Q: The target is a bacterial DUF4280 domain-containing protein: MGLMAVSGAMILCTMGMAPGTLMAAVQSTCLAGGKPVAVINDIAPMTSVGACGMCTSMMNPAVSAATAAALGVLTPQPCVPVPMGPWKPGGAVIIGGAPCLSSDSMLNCAYGGVVSIANPGQTQVMI

The starting binder is a nanobody, numbered sequentially along its chain: EVQLVESGGGLVQPGGSLTLSCAASGFTVSTYPNAWYRQAPGKKRELVAGILRAGSTFYMDSVKGRFTISRDNAKNSVYLQMNSLRAEDTAVYYCATLLSYVDGGYRRVETLWGQGTLVTVSS

In silico complex, binder last:
């Protein structure tokens, strides 16, 4: 059982160096704790899925290029997420035809990271 | 078998300090992000602080400047140094690790929780 995630939630990437921010950009009329509820298709890079600081993944071509230029010393580069499909799983509540995000939802990045929700941004609505 | 075991909780006066410990077994603690959460009586579990696999740390505003998360890879352990404790810090504190794995070609995260250690801040 998880908490409903809202705009402003804190996200973490397994390959990131800082927390990022989730913004609910798909819909803005349904609120929880006064903030728009995020849904599984809130995946737009930098609009919905904020940067998680620097990226450390060698699957990120900027990281691999910078690391090669540094003679093999891992050289992190700014995170620009490349989401691979919707967040999974979706919550039980459907908003505008899309399942809501829950604190249990995860998002894969093509650069090898998994984005998870460390703080859903509200504590009142469980799903 | 993977496990987290918290220790170091107890009764402390306001303004006091405690160090919580979280010993990991069955996996290497530095491979994954680690975090401390807490649950006060009558409230939902909330994030306190975290340490990412590259070693960067972050804190919720309510504890920033008073709490310090750290990791000792030789002891396979995560710590939470709590200073300037207040009554509102009274809670059961949980260590968490965001374990990751591949299932059917998809990468997933599952949170491993310890059983918790009680911190009581009281005069």
């Amino acid at each position: 059982m998880g908490l409903m995630a809202v705009s402003g939630a804190m996200i973490l990437c397994t390959m990131g160096m800082a927390p990022g921010t989730l913004m609910a950009a798909v819909q803005s009329t349904c609120l929880a704790g006064g903030k728009p509820v995020a849904v599984i298709n809130d995946i737009a890079p930098m609009t919905s899925v904020g940067a998680c600081g620097m990226c450390t993944s060698m699957m990120n071509p900027a990281v691999s290029a910078a690391t090669a230029a540094a003679l093999g010393v891992l050289t992190p580069q700014p995170c620009v997420p490349v989401p691979m499909g919707p967040w999974k799983p979706g919550g039980a509540v459907i908003i505008g035809g899309a399942p809501c995000l829950s604190s249990d939802s995860m998002l894969n990045c093509a650069y090898g990271g998994v984005v998870s929700i460390a703080n859903p941004g509200q504590t009142q609505v469980m799903i | 078998e993977v496990q987290l075991v918290e220790s170091g909780g107890g009764l402390v006066q306001p303004g006091g300090s405690l160090t919580l410990s979280c010993a990991a077994s069955g996996f290497t603690v530095s491979t994954y992000p680690n975090a401390w959460y807490r649950q006060a009586p009558g409230k939902k579990r909330e994030l306190v602080a975290g340490i990412l696999r590259a070693g960067s740390t972050f804190y919720m505003d309510s504890v920033k400047g008073r709490f310090t998360i750290s990791r000792d890879n030789a002891k396979n352990s995560v710590y939470l140094q709590m200073n300037s404790l207040r009554a509102e810090d009274t809670a059961v504190y949980y260590c968490a690790t965001l374990l990751s794995y591949v299932d059917g070609g998809y990468r997933r995260v599952e949170t491993l929780w310890g059983q918790g250690t009680l911190v009581t801040v009281s005069s």

A: All structures and binding outcomes here are predicted from modelled complexes, not measured.

Q: Is the L52G/S56N mutant predicted to bind more strongly than the starting sequence?

A: No, it appears to bind far more weakly. In the starting binder's CDR2, Leu52 rests against target Leu12, Met17 and Ala18, while Ser56 hydrogen-bonds to the backbone of target Met17. The mutant has no reliable pose. Glycine may leave a hydrophobic gap, though this pair alone cannot assign blame. The start remains the parent sequence.

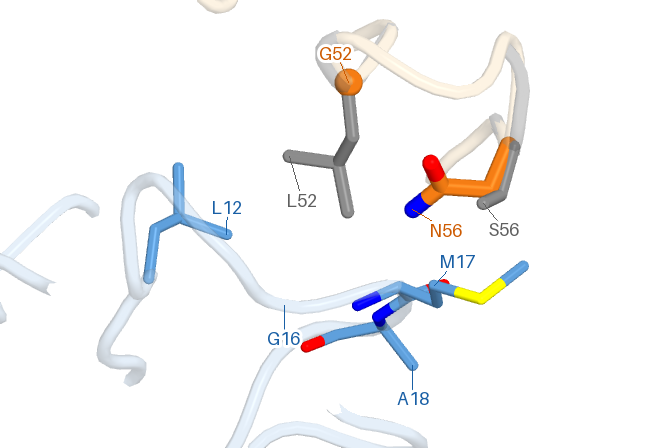
L52G/S56N near target Leu12, Gly16, Met17 and Ala18, with old side chains gray, new ones orange and target residues blue. In every panel, a dashed line is a polar contact in that particular model; the discussion ignores those that don't recur across predictions.

Q: Is F58V a poorer binder than the parent sequence?

A: Yes, a far poorer one in the prediction. Phe58 in CDR2 lies against target Met10, Leu12 and Pro19, and with valine no convincing complex emerges. A short, branched side chain probably cannot cover that nonpolar patch.

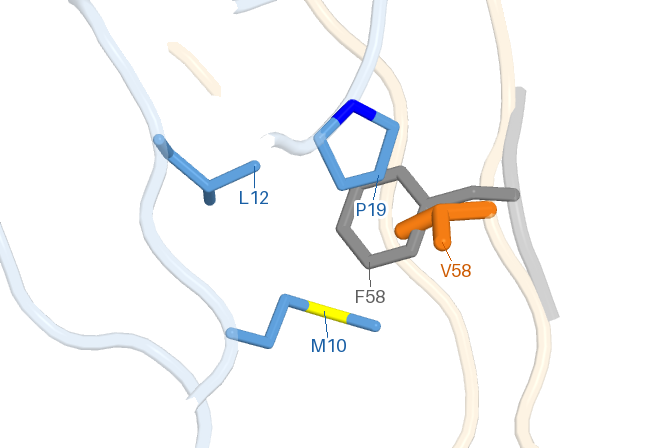
F58V beside target Met10, Leu12 and Pro19.

Q: Does R53I help or hurt?

A: Neither, as modelled. Arg53 in CDR2 only grazes target Thr14 and Met15, and isoleucine just brushes Thr14, so little seems at stake here. Binder Tyr37 also loses its hydrogen bond to the backbone of target Ala118, with no evident net cost. The swap is not kept.

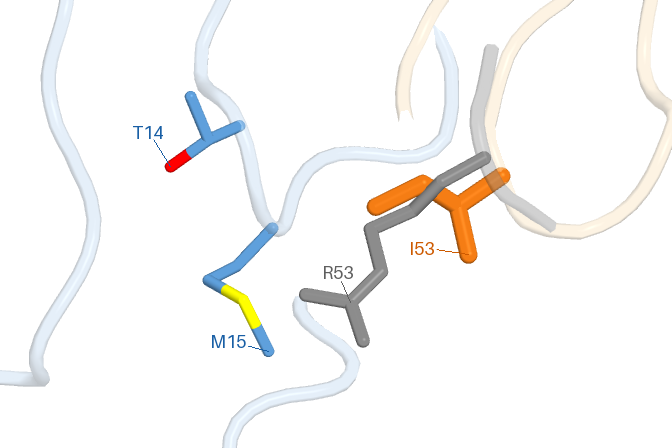
R53I beside target Thr14 and Met15.

Q: Does S56N on its own impair binding?

A: No, it improves predicted binding and joins the parent sequence. Serine's hydrogen bond to the backbone of target Met17 gives way to asparagine packing against that residue, perhaps a better fit for the larger side chain. This also points to L52G as the likely problem in the first mutant.

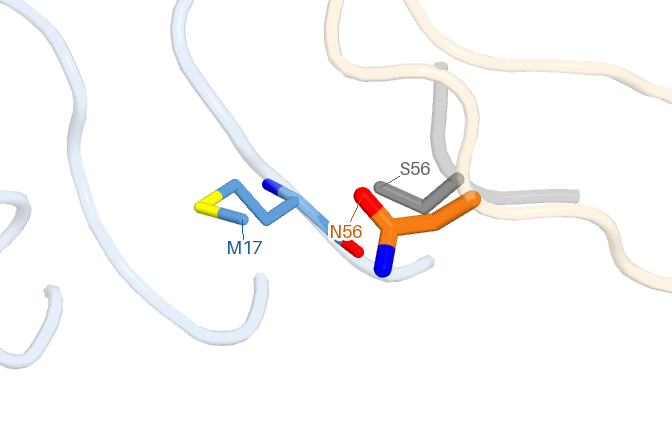
S56N beside target Met17.

Q: Should F58H be considered a downgrade from this parent sequence?

A: Yes, a large predicted downgrade. The binder can no longer be placed with confidence. Histidine keeps a ring but is smaller and more polar than phenylalanine, which probably suits target Met10, Leu12 and Pro19 poorly.

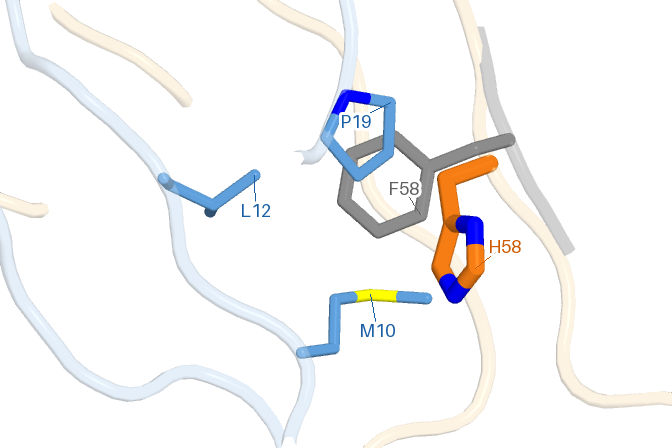
F58H beside target Met10, Leu12 and Pro19.

Q: Is the computed effect of D103S on affinity positive, negative or null?

A: Null. Neither aspartate nor serine at this CDR3 position makes lasting contact with the target, so the charge seems to matter little. The parent sequence stays as it is.

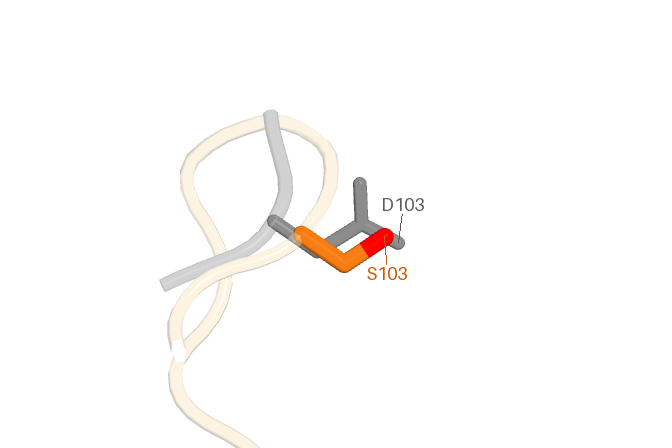
D103S, with no target residue close enough to be drawn.

Q: Is Y106Q predicted to bind more strongly?

A: No, it appears to bind more weakly. In the parent sequence, Tyr106 of CDR3 both leans on target Asn108 and hydrogen-bonds to it. Glutamine can form hydrogen bonds too, yet holds no steady contact, suggesting that the broad, rigid ring is what keeps this side chain engaged.

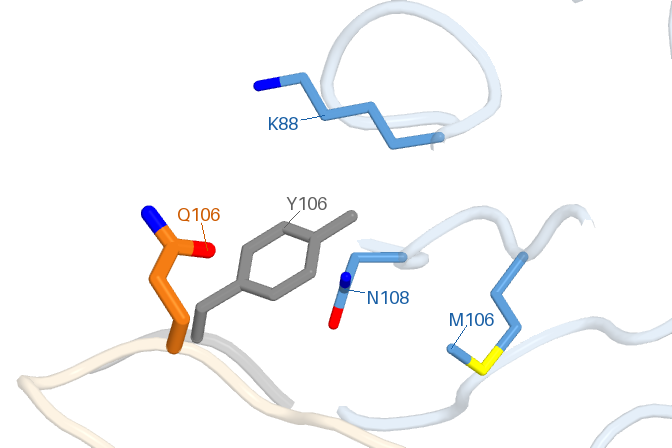
Y106Q with target Lys88, Met106 and Asn108.

Q: Is D103S/V109A a poorer binder than the parent sequence?

A: No, it is predicted to be better, and both swaps carry forward. Binder Ser103 still has no steady contact. In CDR3, Val109 touches target Val114, whereas Ala109 touches both Val114 and Met106. Binder Pro33 also gains contact with target Thr14, and binder Leu98 with target Thr14 and Ser116. Since D103S alone is neutral, V109A is the likelier cause, perhaps because a smaller side chain lets the surfaces settle closer.

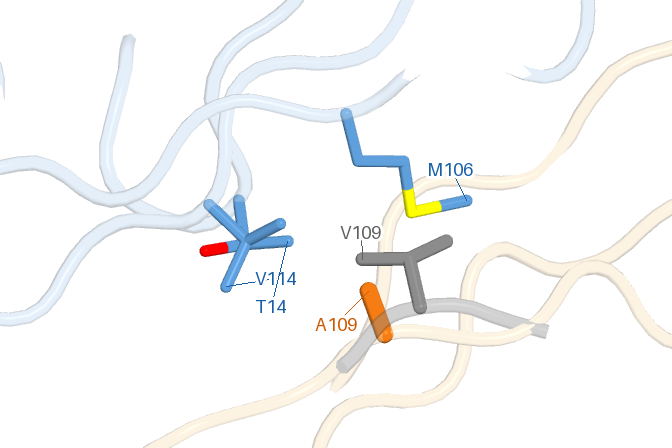
V109A with target Thr14, Met106 and Val114.

Q: Does P33A help or hurt?

A: It hurts predicted binding. Pro33 in CDR1 sits against target Thr14. Alanine loses that contact, and binder Leu98 loses its hold on Thr14 too. The proline ring may supply both a packing surface and a loop shape that supports its neighbours.

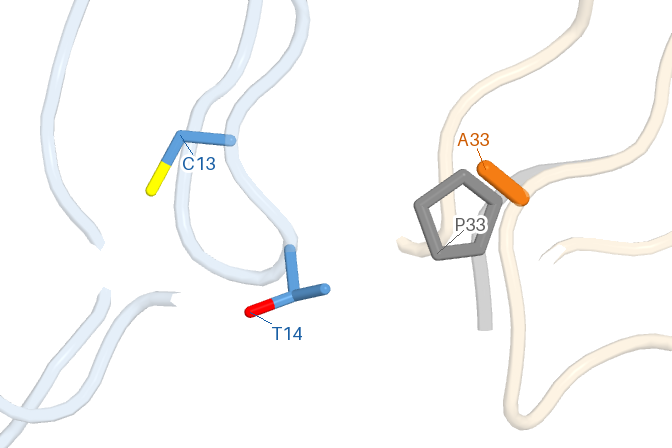
P33A beside target Cys13 and Thr14.

Q: Does P33F/N56W impair binding?

A: Yes, modelled binding is severely impaired. Binder Pro33 and Asn56 meet target Thr14 and Met17 respectively, and with bulky aromatics at both positions there is no dependable pose. Crowding is plausible, but either swap or both could be responsible.

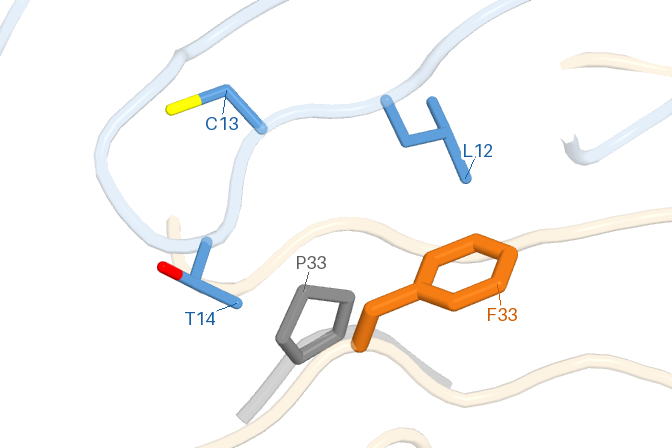
P33F with target Leu12, Cys13 and Thr14.

Q: Should F58V count as a downgrade now that the parent sequence has changed?

A: Yes, the predicted downgrade is again large. Without the ring over target Met10, Leu12 and Pro19, the binder's placement becomes uncertain. The gains elsewhere apparently cannot make up for it.

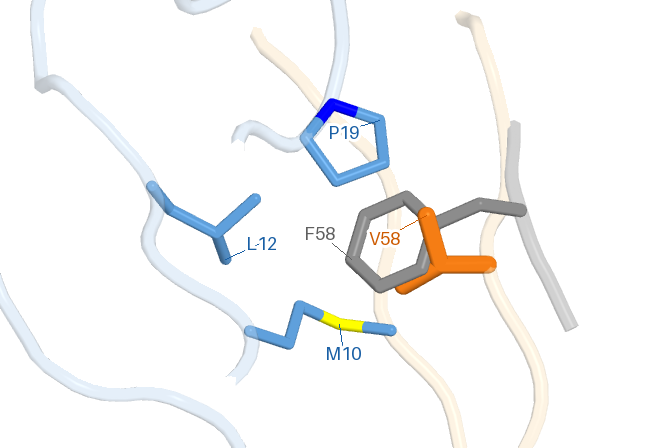
F58V with target Met10, Leu12 and Pro19.

Q: Is the expected effect of N56L/F58L on affinity positive, negative or null?

A: Strongly negative. The parent sequence has Asn56 on target Met17 and Phe58 on the neighbouring nonpolar patch, while the mutant finds no clear binding mode. The other swaps at position 58 make F58L the suspect, as leucine is hydrophobic but lacks a flat ring, though N56L cannot be cleared.

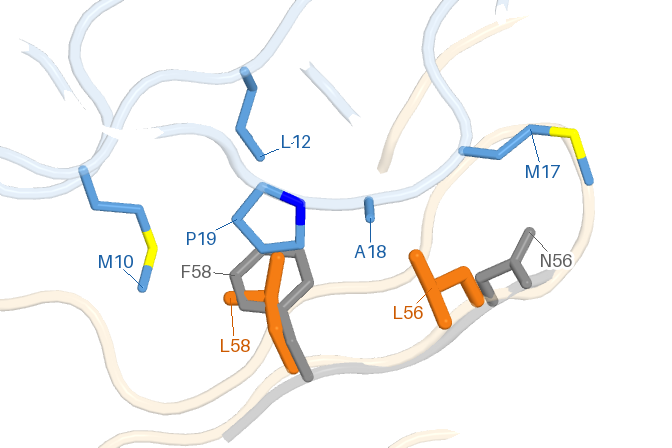
N56L/F58L with target Met10, Leu12, Met17, Ala18 and Pro19.

Q: Is S100T predicted to bind more strongly?

A: No, it appears comparable and is not kept. Ser100 in CDR3 skims target Thr14, while threonine rests on target Val114. Binder Arg107 gains a hydrogen bond to target Asn108, but binder Leu98 loses contact with target Ser116, so the changes may cancel.

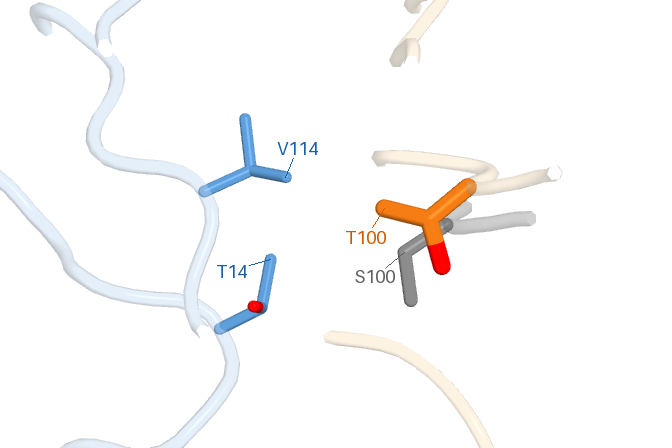
S100T with target Thr14 and Val114.

Q: Is T111Q a poorer binder than the parent sequence?

A: No, it is computed to be equivalent. At this CDR3 position, threonine and glutamine both make only glancing contact with target Met106, so the extra length seems to add nothing. The parent sequence is unchanged.

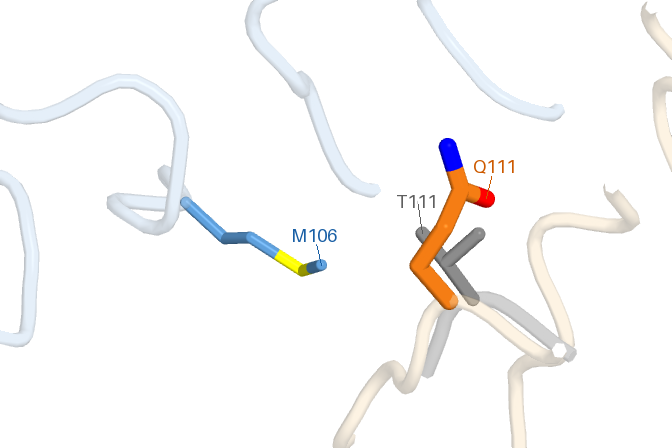
T111Q beside target Met106.

Q: Does T111R help or hurt?

A: It helps predicted binding, and this mutant becomes the parent sequence. Where threonine hardly reaches target Met106, arginine hydrogen-bonds to the backbone of target Ser103 and Ile117. Its long side chain ends in a guanidinium group well suited to backbone carbonyls, which glutamine may be too short to reach.

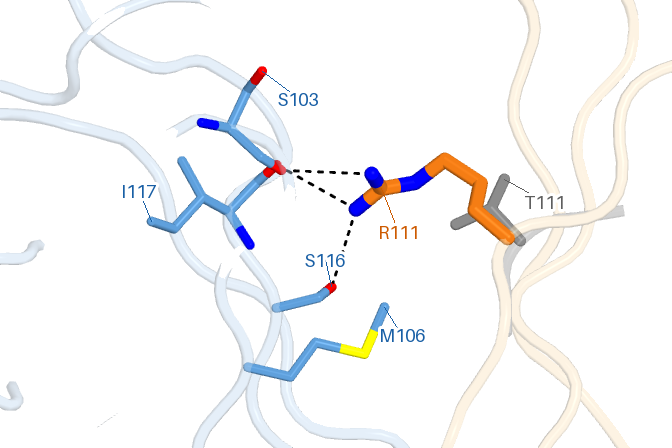
T111R with target Ser103, Met106, Ser116 and Ile117.

Q: Does A109V impair binding?

A: Yes, predicted binding is greatly impaired. Both side chains touch target Met106 and Val114, so the contacts do not explain the drop. Valine's branched bulk may fit poorly in a tight space, which agrees with the earlier gain from D103S/V109A.

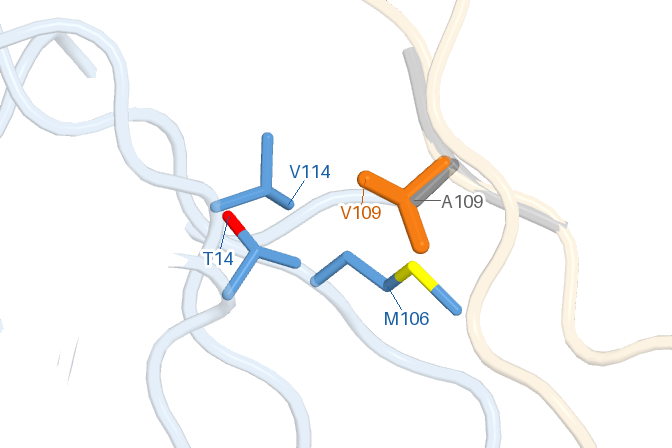
A109V with target Thr14, Met106 and Val114.

Q: Should R107H be considered a downgrade?

A: No, it is predicted to be essentially a lateral move, and it is not kept. Like arginine, histidine at this CDR3 position hydrogen-bonds through its own backbone to target Asn108, touches target Gly112 and bonds to that glycine's backbone. Only the contact with target Val114 goes, and it appears dispensable here.

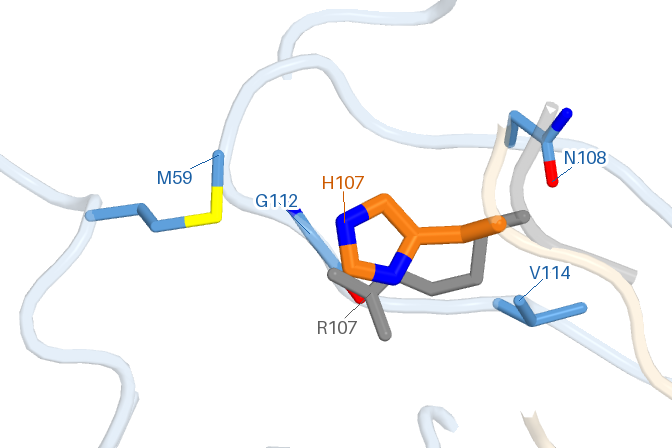
R107H with target Met59, Asn108, Gly112 and Val114.

Q: Which sequence comes out best overall?

A: The S56N/D103S/V109A/T111R mutant, which has a confidently modelled interface and is predicted to bind far better than the start: EVQLVESGGGLVQPGGSLTLSCAASGFTVSTYPNAWYRQAPGKKRELVAGILRAGNTFYMDSVKGRFTISRDNAKNSVYLQMNSLRAEDTAVYYCATLLSYVSGGYRRAERLWGQGTLVTVSS

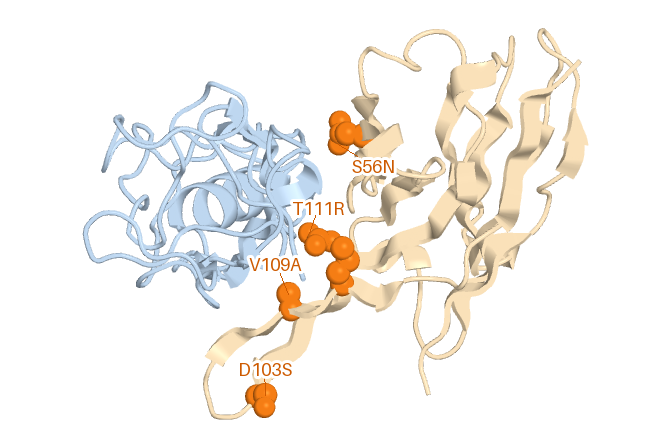
The final complex, with the target pale blue, the binder pale orange and side chains that differ from the start as orange spheres.

Q: What does this target want from a binder?

A: The predictions favor hydrophobic cover from CDR2: Phe58 over target Met10, Leu12 and Pro19, and probably Leu52 over target Leu12, Met17 and Ala18. They prefer asparagine to serine at binder position 56, against target Met17, and proline to alanine at position 33, against target Thr14.

In CDR3 they favor a small alanine at 109, beside target Met106 and Val114, and a long hydrogen-bond donor, arginine, at 111 to reach the backbone of target Ser103 and Ile117. Tyrosine fares better than glutamine at 106, although it is not among the final complex's main contacts. Framework residues Tyr37, Lys44, Leu47 and Met60 also meet the target, but no swap tests them.

Binder positions 53, 100, 103 and 107 tolerate the swaps tried. The predictions argue against a smaller or more polar residue at 58, valine at 109, aromatics at 33 and 56 together, and probably glycine at 52.